# Designing a minibinder for a bacterial Toprim domain

The target is a bacterial protein containing a Toprim domain, a fold found in topoisomerases and primases. The site spans helical surfaces, a short strand and neighbouring loops.

Target sequence: MILTEGFFDVAKLVEAGCRNVVALMGNAVSGEQIERLVRIQTLVRFPQILLFLDRDQAGLTGAQQVREQLSHHGLSVTVFDWNQLVPLNGQGAQPIPESIQDPADMSLEQLRALRRQGIL

The starting 67-residue minibinder: MSEKEKRSLEIVGYTLMDDIELIEKEAKELSDKYDEYSFKVDKDEGILYIYRKSDGELIAKVKILKQ

All structures and binding effects here are inferred by computation, not observed. Each design changes the binder's parent sequence, the best so far, and replaces it only by outperforming it.

## Design 1: p.Ile23Met and p.Leu48Tyr

What do methionine in helix 2 and tyrosine in strand 3 do?

Result: The pair is predicted to be damaging. Both positions touch target Phe7 before and after, so lost contact is not the explanation. Binder Asp18 now approaches target Glu32, and their like charges may contribute.

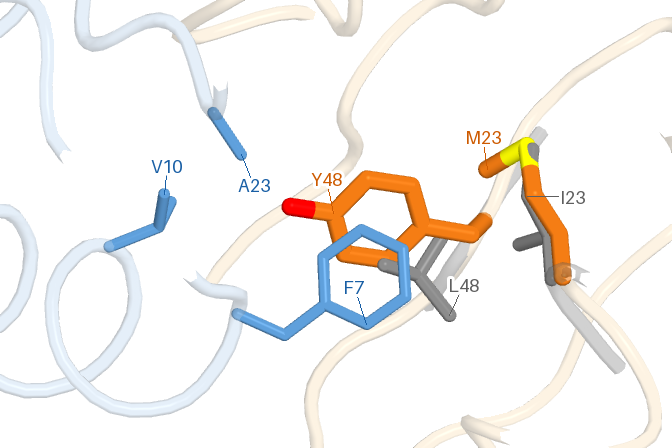
Changes p.Leu48Tyr and p.Ile23Met near target Phe7, Val10 and Ala23, with old side chains gray, new ones orange and target residues blue. Only one of the repeated predictions is pictured each time, with dashes for its possible hydrogen bonds; some don't hold up in repeat predictions, and the text doesn't count them.

## Design 2: p.Arg52Ala, p.Ile59Ala and p.Leu65His

How do alanines in strands 3 and 4 fare with a histidine near the C-terminus?

Result: This design underperforms badly in silico, with no reliable placement on the target. Alanine cannot reproduce binder Arg52's salt bridge to target Glu15, and histidine is more polar than Leu65, which rested against target Arg36 and Ile40. Either could matter; binder Ile59 only grazed the surface.

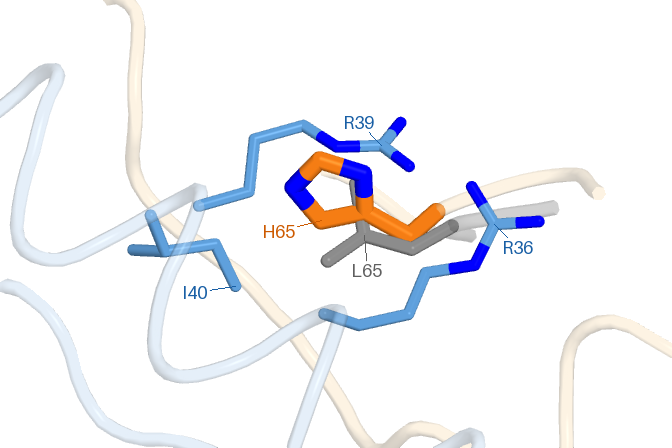
Change p.Leu65His beside target Arg36, Arg39 and Ile40.

## Design 3: p.Glu26Met, p.Tyr37Trp and p.Ile50Val

What follows from changing helix 2 together with strands 2 and 3?

Result: The combination underperforms in silico, and its position is uncertain. Binder Tyr37 lay across target Phe8, Ala11 and Lys12 and hydrogen-bonded to Glu15, a fit that tryptophan may not copy. Binder Glu26 touched target Met25 and Ile50 touched target Ala11, so the blame could be shared.

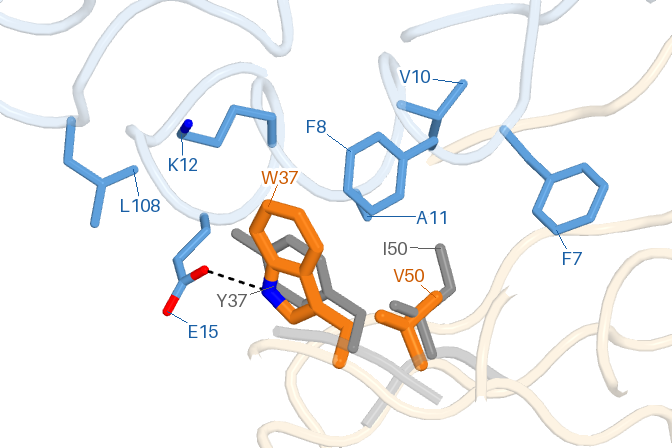
Changes p.Tyr37Trp and p.Ile50Val with target residues including Phe7, Phe8, Ala11 and Glu15.

## Design 4: p.Val12Trp, p.Tyr14Val and p.Gln67Glu

What happens when large and small trade places around strand 1, and the terminal residue turns acidic?

Result: These changes are predicted to be damaging. Binder Val12 and Tyr14 formed backbone hydrogen bonds with target Asn20, Val21 and Ala23, like neighbouring strands in a sheet. Those bonds vanish, the likely cause: Trp12 meets target Ile40 instead, and binder Val14 only brushes the strand. Binder Glu67 makes no lasting contact.

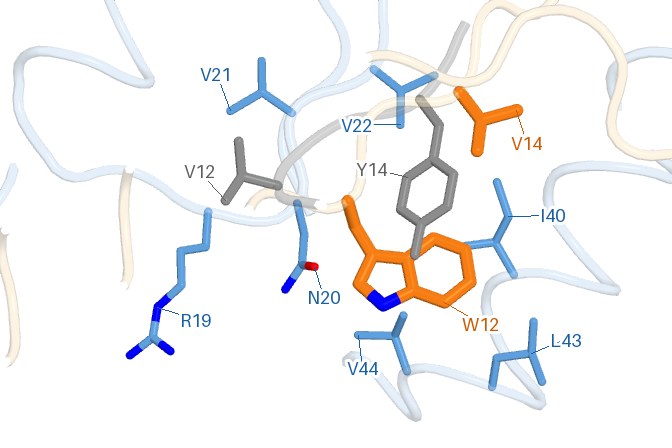
Changes p.Tyr14Val and p.Val12Trp near target Asn20, Val21, Val22 and Ile40.

## Design 5: p.Glu10Trp and p.Leu65Asp

What if one loop loses a negative charge and another gains one?

Result: In silico, the pair underperforms. Binder Trp10 leans on target Arg19 but gives up glutamate's salt bridge. Asp65 gains a salt bridge to target Arg36 but loses leucine's contact with Ile40, while binder Tyr14 loses its backbone bond to target Val21. The new charge pair apparently cannot compensate.

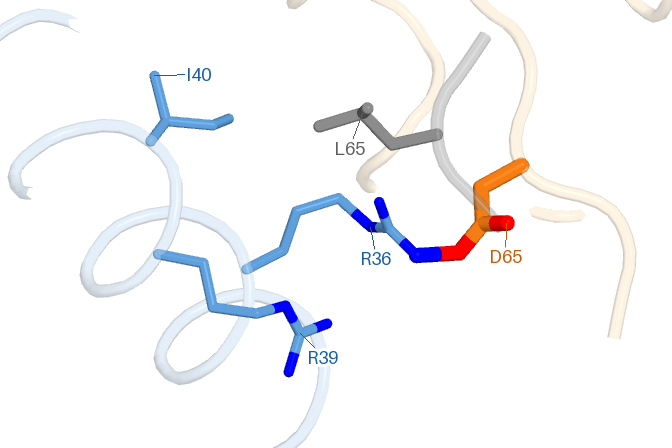
Change p.Leu65Asp beside target Arg36, Arg39 and Ile40.

## Design 6: p.Asp18Tyr, p.Arg52Asn and p.Ile59Val

How does the binder respond to a neutral residue after strand 1 and smaller ones in strands 3 and 4?

Result: The prediction is a damaging effect, with no dependable binding arrangement. Binder Asp18 and Arg52 formed salt bridges with target Arg36 and Glu15, respectively. Removing both charges plausibly matters more than trimming the marginal Ile59.

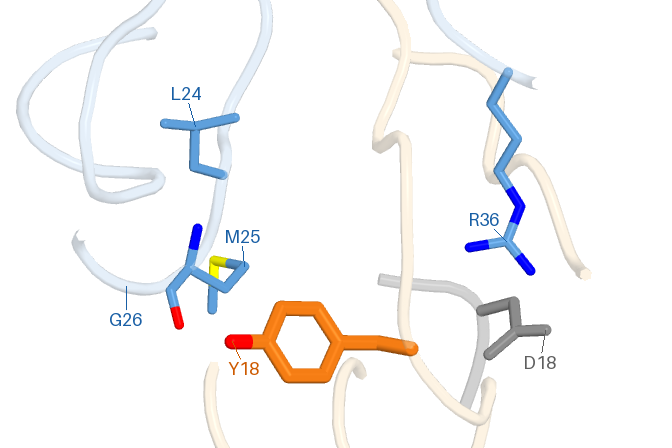
Change p.Asp18Tyr, laid onto the earlier design's pose, near target Leu24, Met25 and Arg36.

## Design 7: p.Glu3Phe, p.Glu26Gln and p.Tyr37Leu

What comes of neutralising glutamates in both helices and putting leucine in strand 2?

Result: The set is predicted to be severely damaging, and its placement is unresolved. Binder Glu3 had no stable contact, and Glu26 touched target Met25. Tyr37 is the main suspect, since leucine lacks its broad ring and the hydroxyl for bonding to target Glu15.

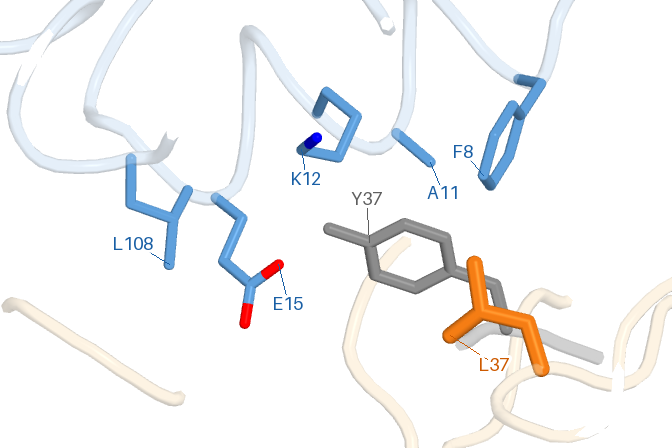
Change p.Tyr37Leu near target Phe8, Ala11, Lys12 and Glu15.

## Design 8: p.Leu16Tyr and p.Glu36Val

What do tyrosine just after strand 1 and valine just before strand 2 bring?

Result: They underperform in silico. Binder Leu16 nestled among target Val22, Leu24, Gln33 and Leu37, whereas tyrosine only skims Leu24 and Met25, suggesting a poor fit. The binder shifts, Val12 loses its backbone pairing, and Val36 drops glutamate's contact with target Phe8.

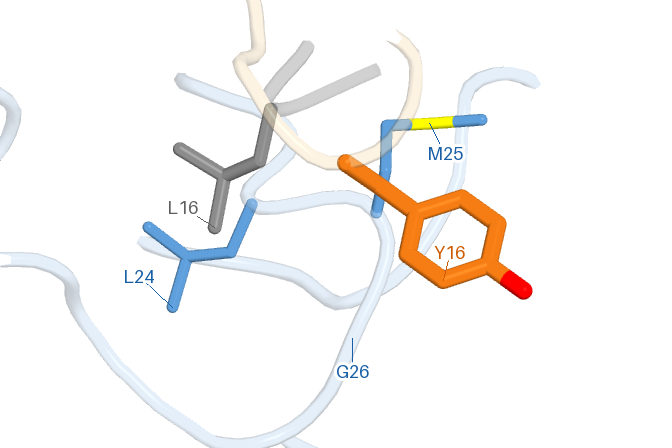
Change p.Leu16Tyr near target Leu24, Met25 and Gly26, with the old binder laid onto the new pose.

## Design 9: p.Val12Thr, p.Thr15Ser and p.Leu22Ala

How do modest changes in and before strand 1 combine with alanine in helix 2?

Result: The trio is predicted to be advantageous and becomes the parent sequence. Binder Thr12, shaped much like valine, retains the contact with target Val14 and the backbone bonds to Asn20 and Val21. Ser15 still touches target Phe7, and position 22 stays off the interface. These unchanged contacts leave the gain unexplained.

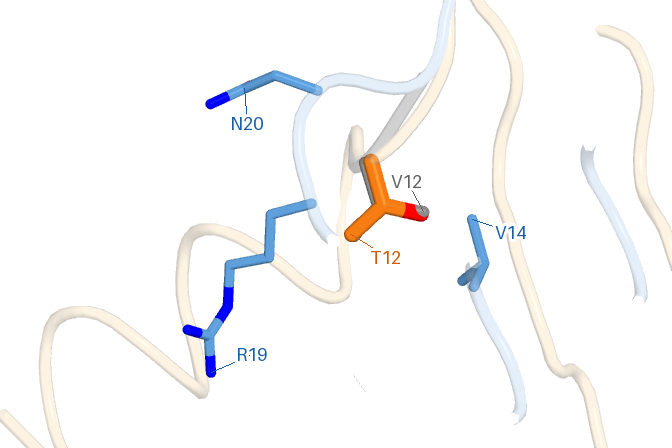
Change p.Val12Thr beside target Val14, Arg19 and Asn20.

## Design 10: p.Leu16Tyr and p.Lys66Gln

What does tyrosine at position 16 do when paired with a glutamine near the C-terminus?

Result: The predicted damage is large. Binder Tyr16 leaves leucine's pocket for target Glu32, and the binder shifts again. Gln66 loses lysine's backbone hydrogen bond to target Arg39. The repeated displacement points toward the tyrosine, though it is never tested alone.

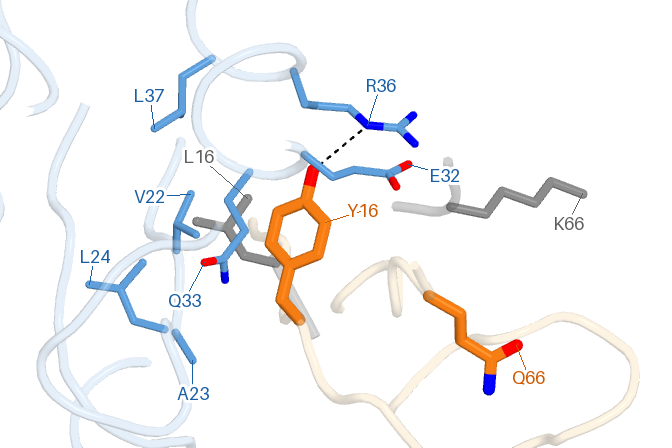
Changes p.Leu16Tyr and p.Lys66Gln with target residues including Val22, Leu24, Glu32 and Leu37.

## Design 11: p.Asp18His, p.Tyr37Trp and p.Leu65His

How does the binder take histidines in its loops and tryptophan in strand 2?

Result: It underperforms by a wide margin in silico, without a trustworthy position. Binder Asp18 and Leu65 both met target Arg36, where histidine offers neither a negative charge nor leucine's aliphatic surface. Replacing Tyr37 may also disturb the hydrogen bond to target Glu15.

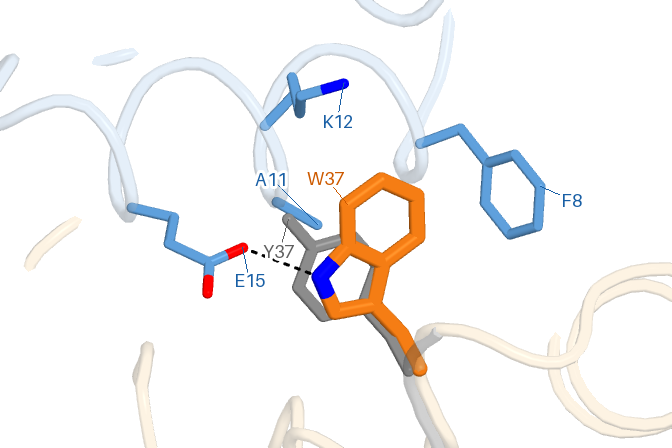
Change p.Tyr37Trp near target Phe8, Ala11, Lys12 and Glu15.

## Design 12: p.Leu16Phe and p.Arg52Asn

What about phenylalanine after strand 1, with asparagine in strand 3?

Result: A strongly damaging effect is predicted. Binder Phe16 stays in the pocket but loses the backbone bond to target Arg36. Binder Asp18 also lets go of Arg36, and Leu65 of target Ile40, perhaps because the ring crowds them. Meanwhile, Asn52 offers target Glu15 only a hydrogen bond in place of a salt bridge.

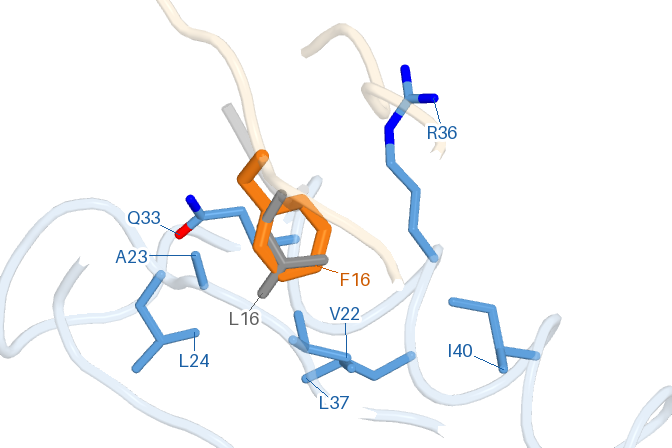
Change p.Leu16Phe among target Val22, Leu24, Gln33, Arg36 and Leu37.

## Design 13: p.Tyr34Ile, p.Asp44Lys and p.Gln67Asn

What is the effect of changing two inner loops and the last residue?

Result: This design outperforms the parent sequence in silico and replaces it. Binder Ile34 keeps tyrosine's contact with target Phe8, so a ring seems unnecessary there, and position 44 remains clear of the target. Asn67 hydrogen-bonds to target Arg36, where glutamine engaged Glu32. That may help, but no change is isolated.

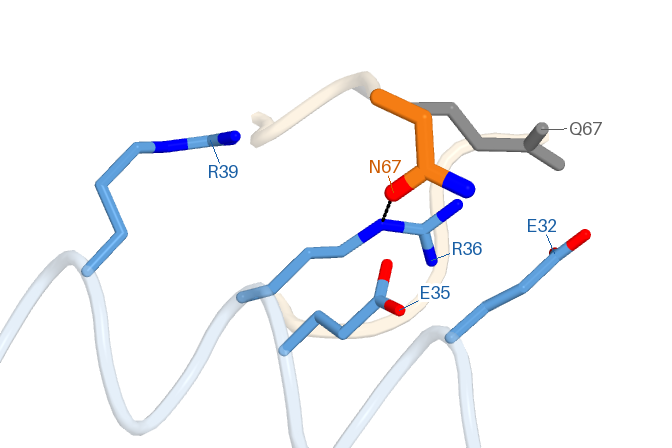
Change p.Gln67Asn near target Glu32, Glu35, Arg36 and Arg39.

## Design 14: p.Leu9Ala and p.Asp35Glu

What happens when one loop side chain shrinks and another lengthens?

Result: Predicted to be advantageous, both changes enter the parent sequence. Neither position holds a steady contact before or after, so any benefit is probably indirect, perhaps through the binder's own fold.

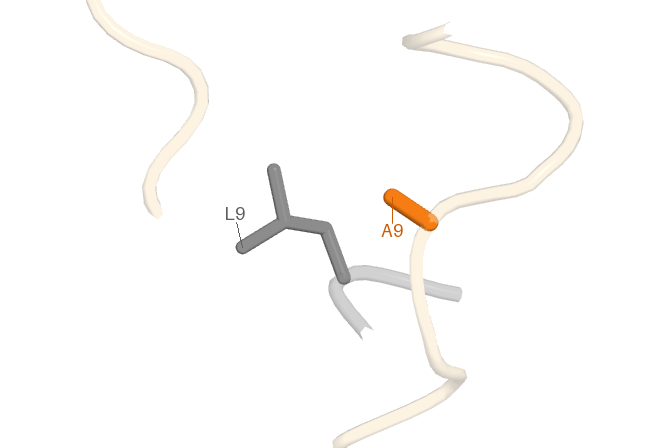
Change p.Leu9Ala, with no target residue close enough to draw.

## Design 15: p.Met17Gly and p.Glu21Asp

How does removing a loop side chain go with shortening an acid in helix 2?

Result: The pair is predicted to be tolerated, about level with the parent sequence, and is not kept. Binder Met17 rested on target Met25, which glycine merely grazes, while position 21 stays uninvolved. Binder Leu16 gains contact with target Arg36, possibly offsetting the loss.

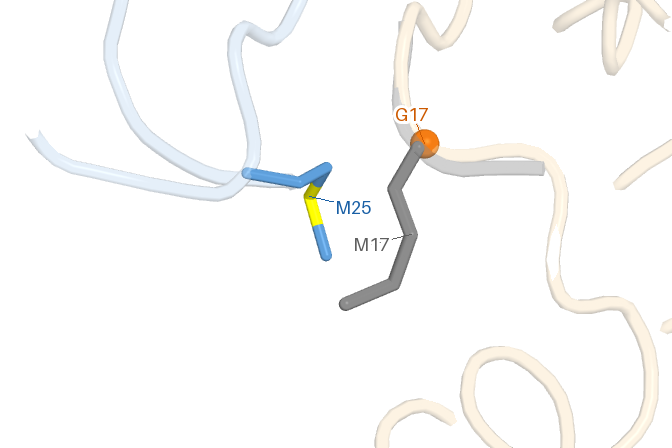
Change p.Met17Gly beside target Met25.

## Design 16: p.Asp18Ser and p.Ile23Val

What do smaller side chains after strand 1 and in helix 2 do?

Result: Performance in silico is essentially unchanged, so the parent sequence stays. Binder Ser18 swaps the salt bridge to target Arg36 for a hydrogen bond, and Val23 still reaches target Phe7. A small polar residue appears sufficient at position 18.

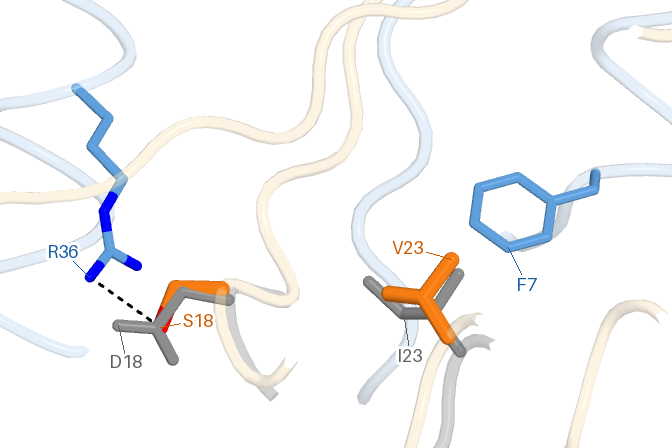
Changes p.Asp18Ser and p.Ile23Val with target Phe7 and Arg36.

## The resulting binder

Design 14 is the best overall, carrying the changes from designs 9, 13 and 14. It far outperforms the start in silico, with a confidently modelled interface.

Final sequence: MSEKEKRSAEITGYSLMDDIEAIEKEAKELSDKIEEYSFKVDKKEGILYIYRKSDGELIAKVKILKN

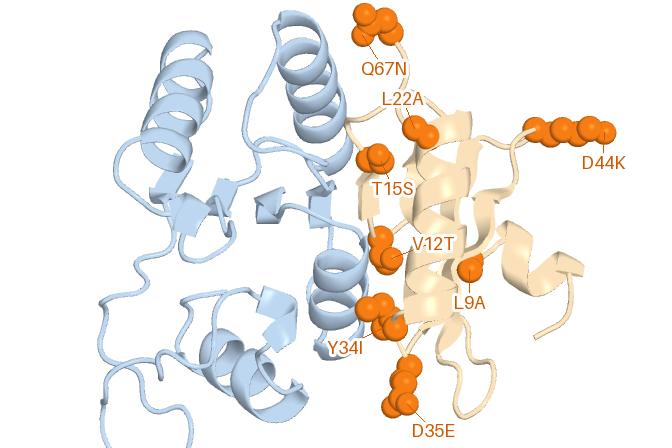
The final complex, with the target pale blue, the binder pale orange and side chains that differ from the start as orange spheres.

## What this target wants

The predictions favor backbone pairing between binder positions 12, 14 and 16 and target Asn20, Val21 and Ala23. That stretch does best with threonine or valine at 12, tyrosine at 14 and leucine at 16, filling the pocket by target Val22, Leu24 and Leu37.

They also favor hydrophobic binder residues at 23, 30, 34, 39 and 48 against target Phe7 and Phe8, with binder Tyr37 and Arg52 meeting target Glu15. Around target Arg36, the preferred binder residues are aspartate or serine at 18 and leucine at 65, which also covers target Ile40.

Because changes came in groups, the warnings are inferences: avoid aromatic rings at binder positions 12, 16 and 18, polar residues at 65, and replacing Tyr14, Tyr37 or Arg52. The predicted gains come from leaving those anchors in place while making modest changes beside them or adjusting the periphery.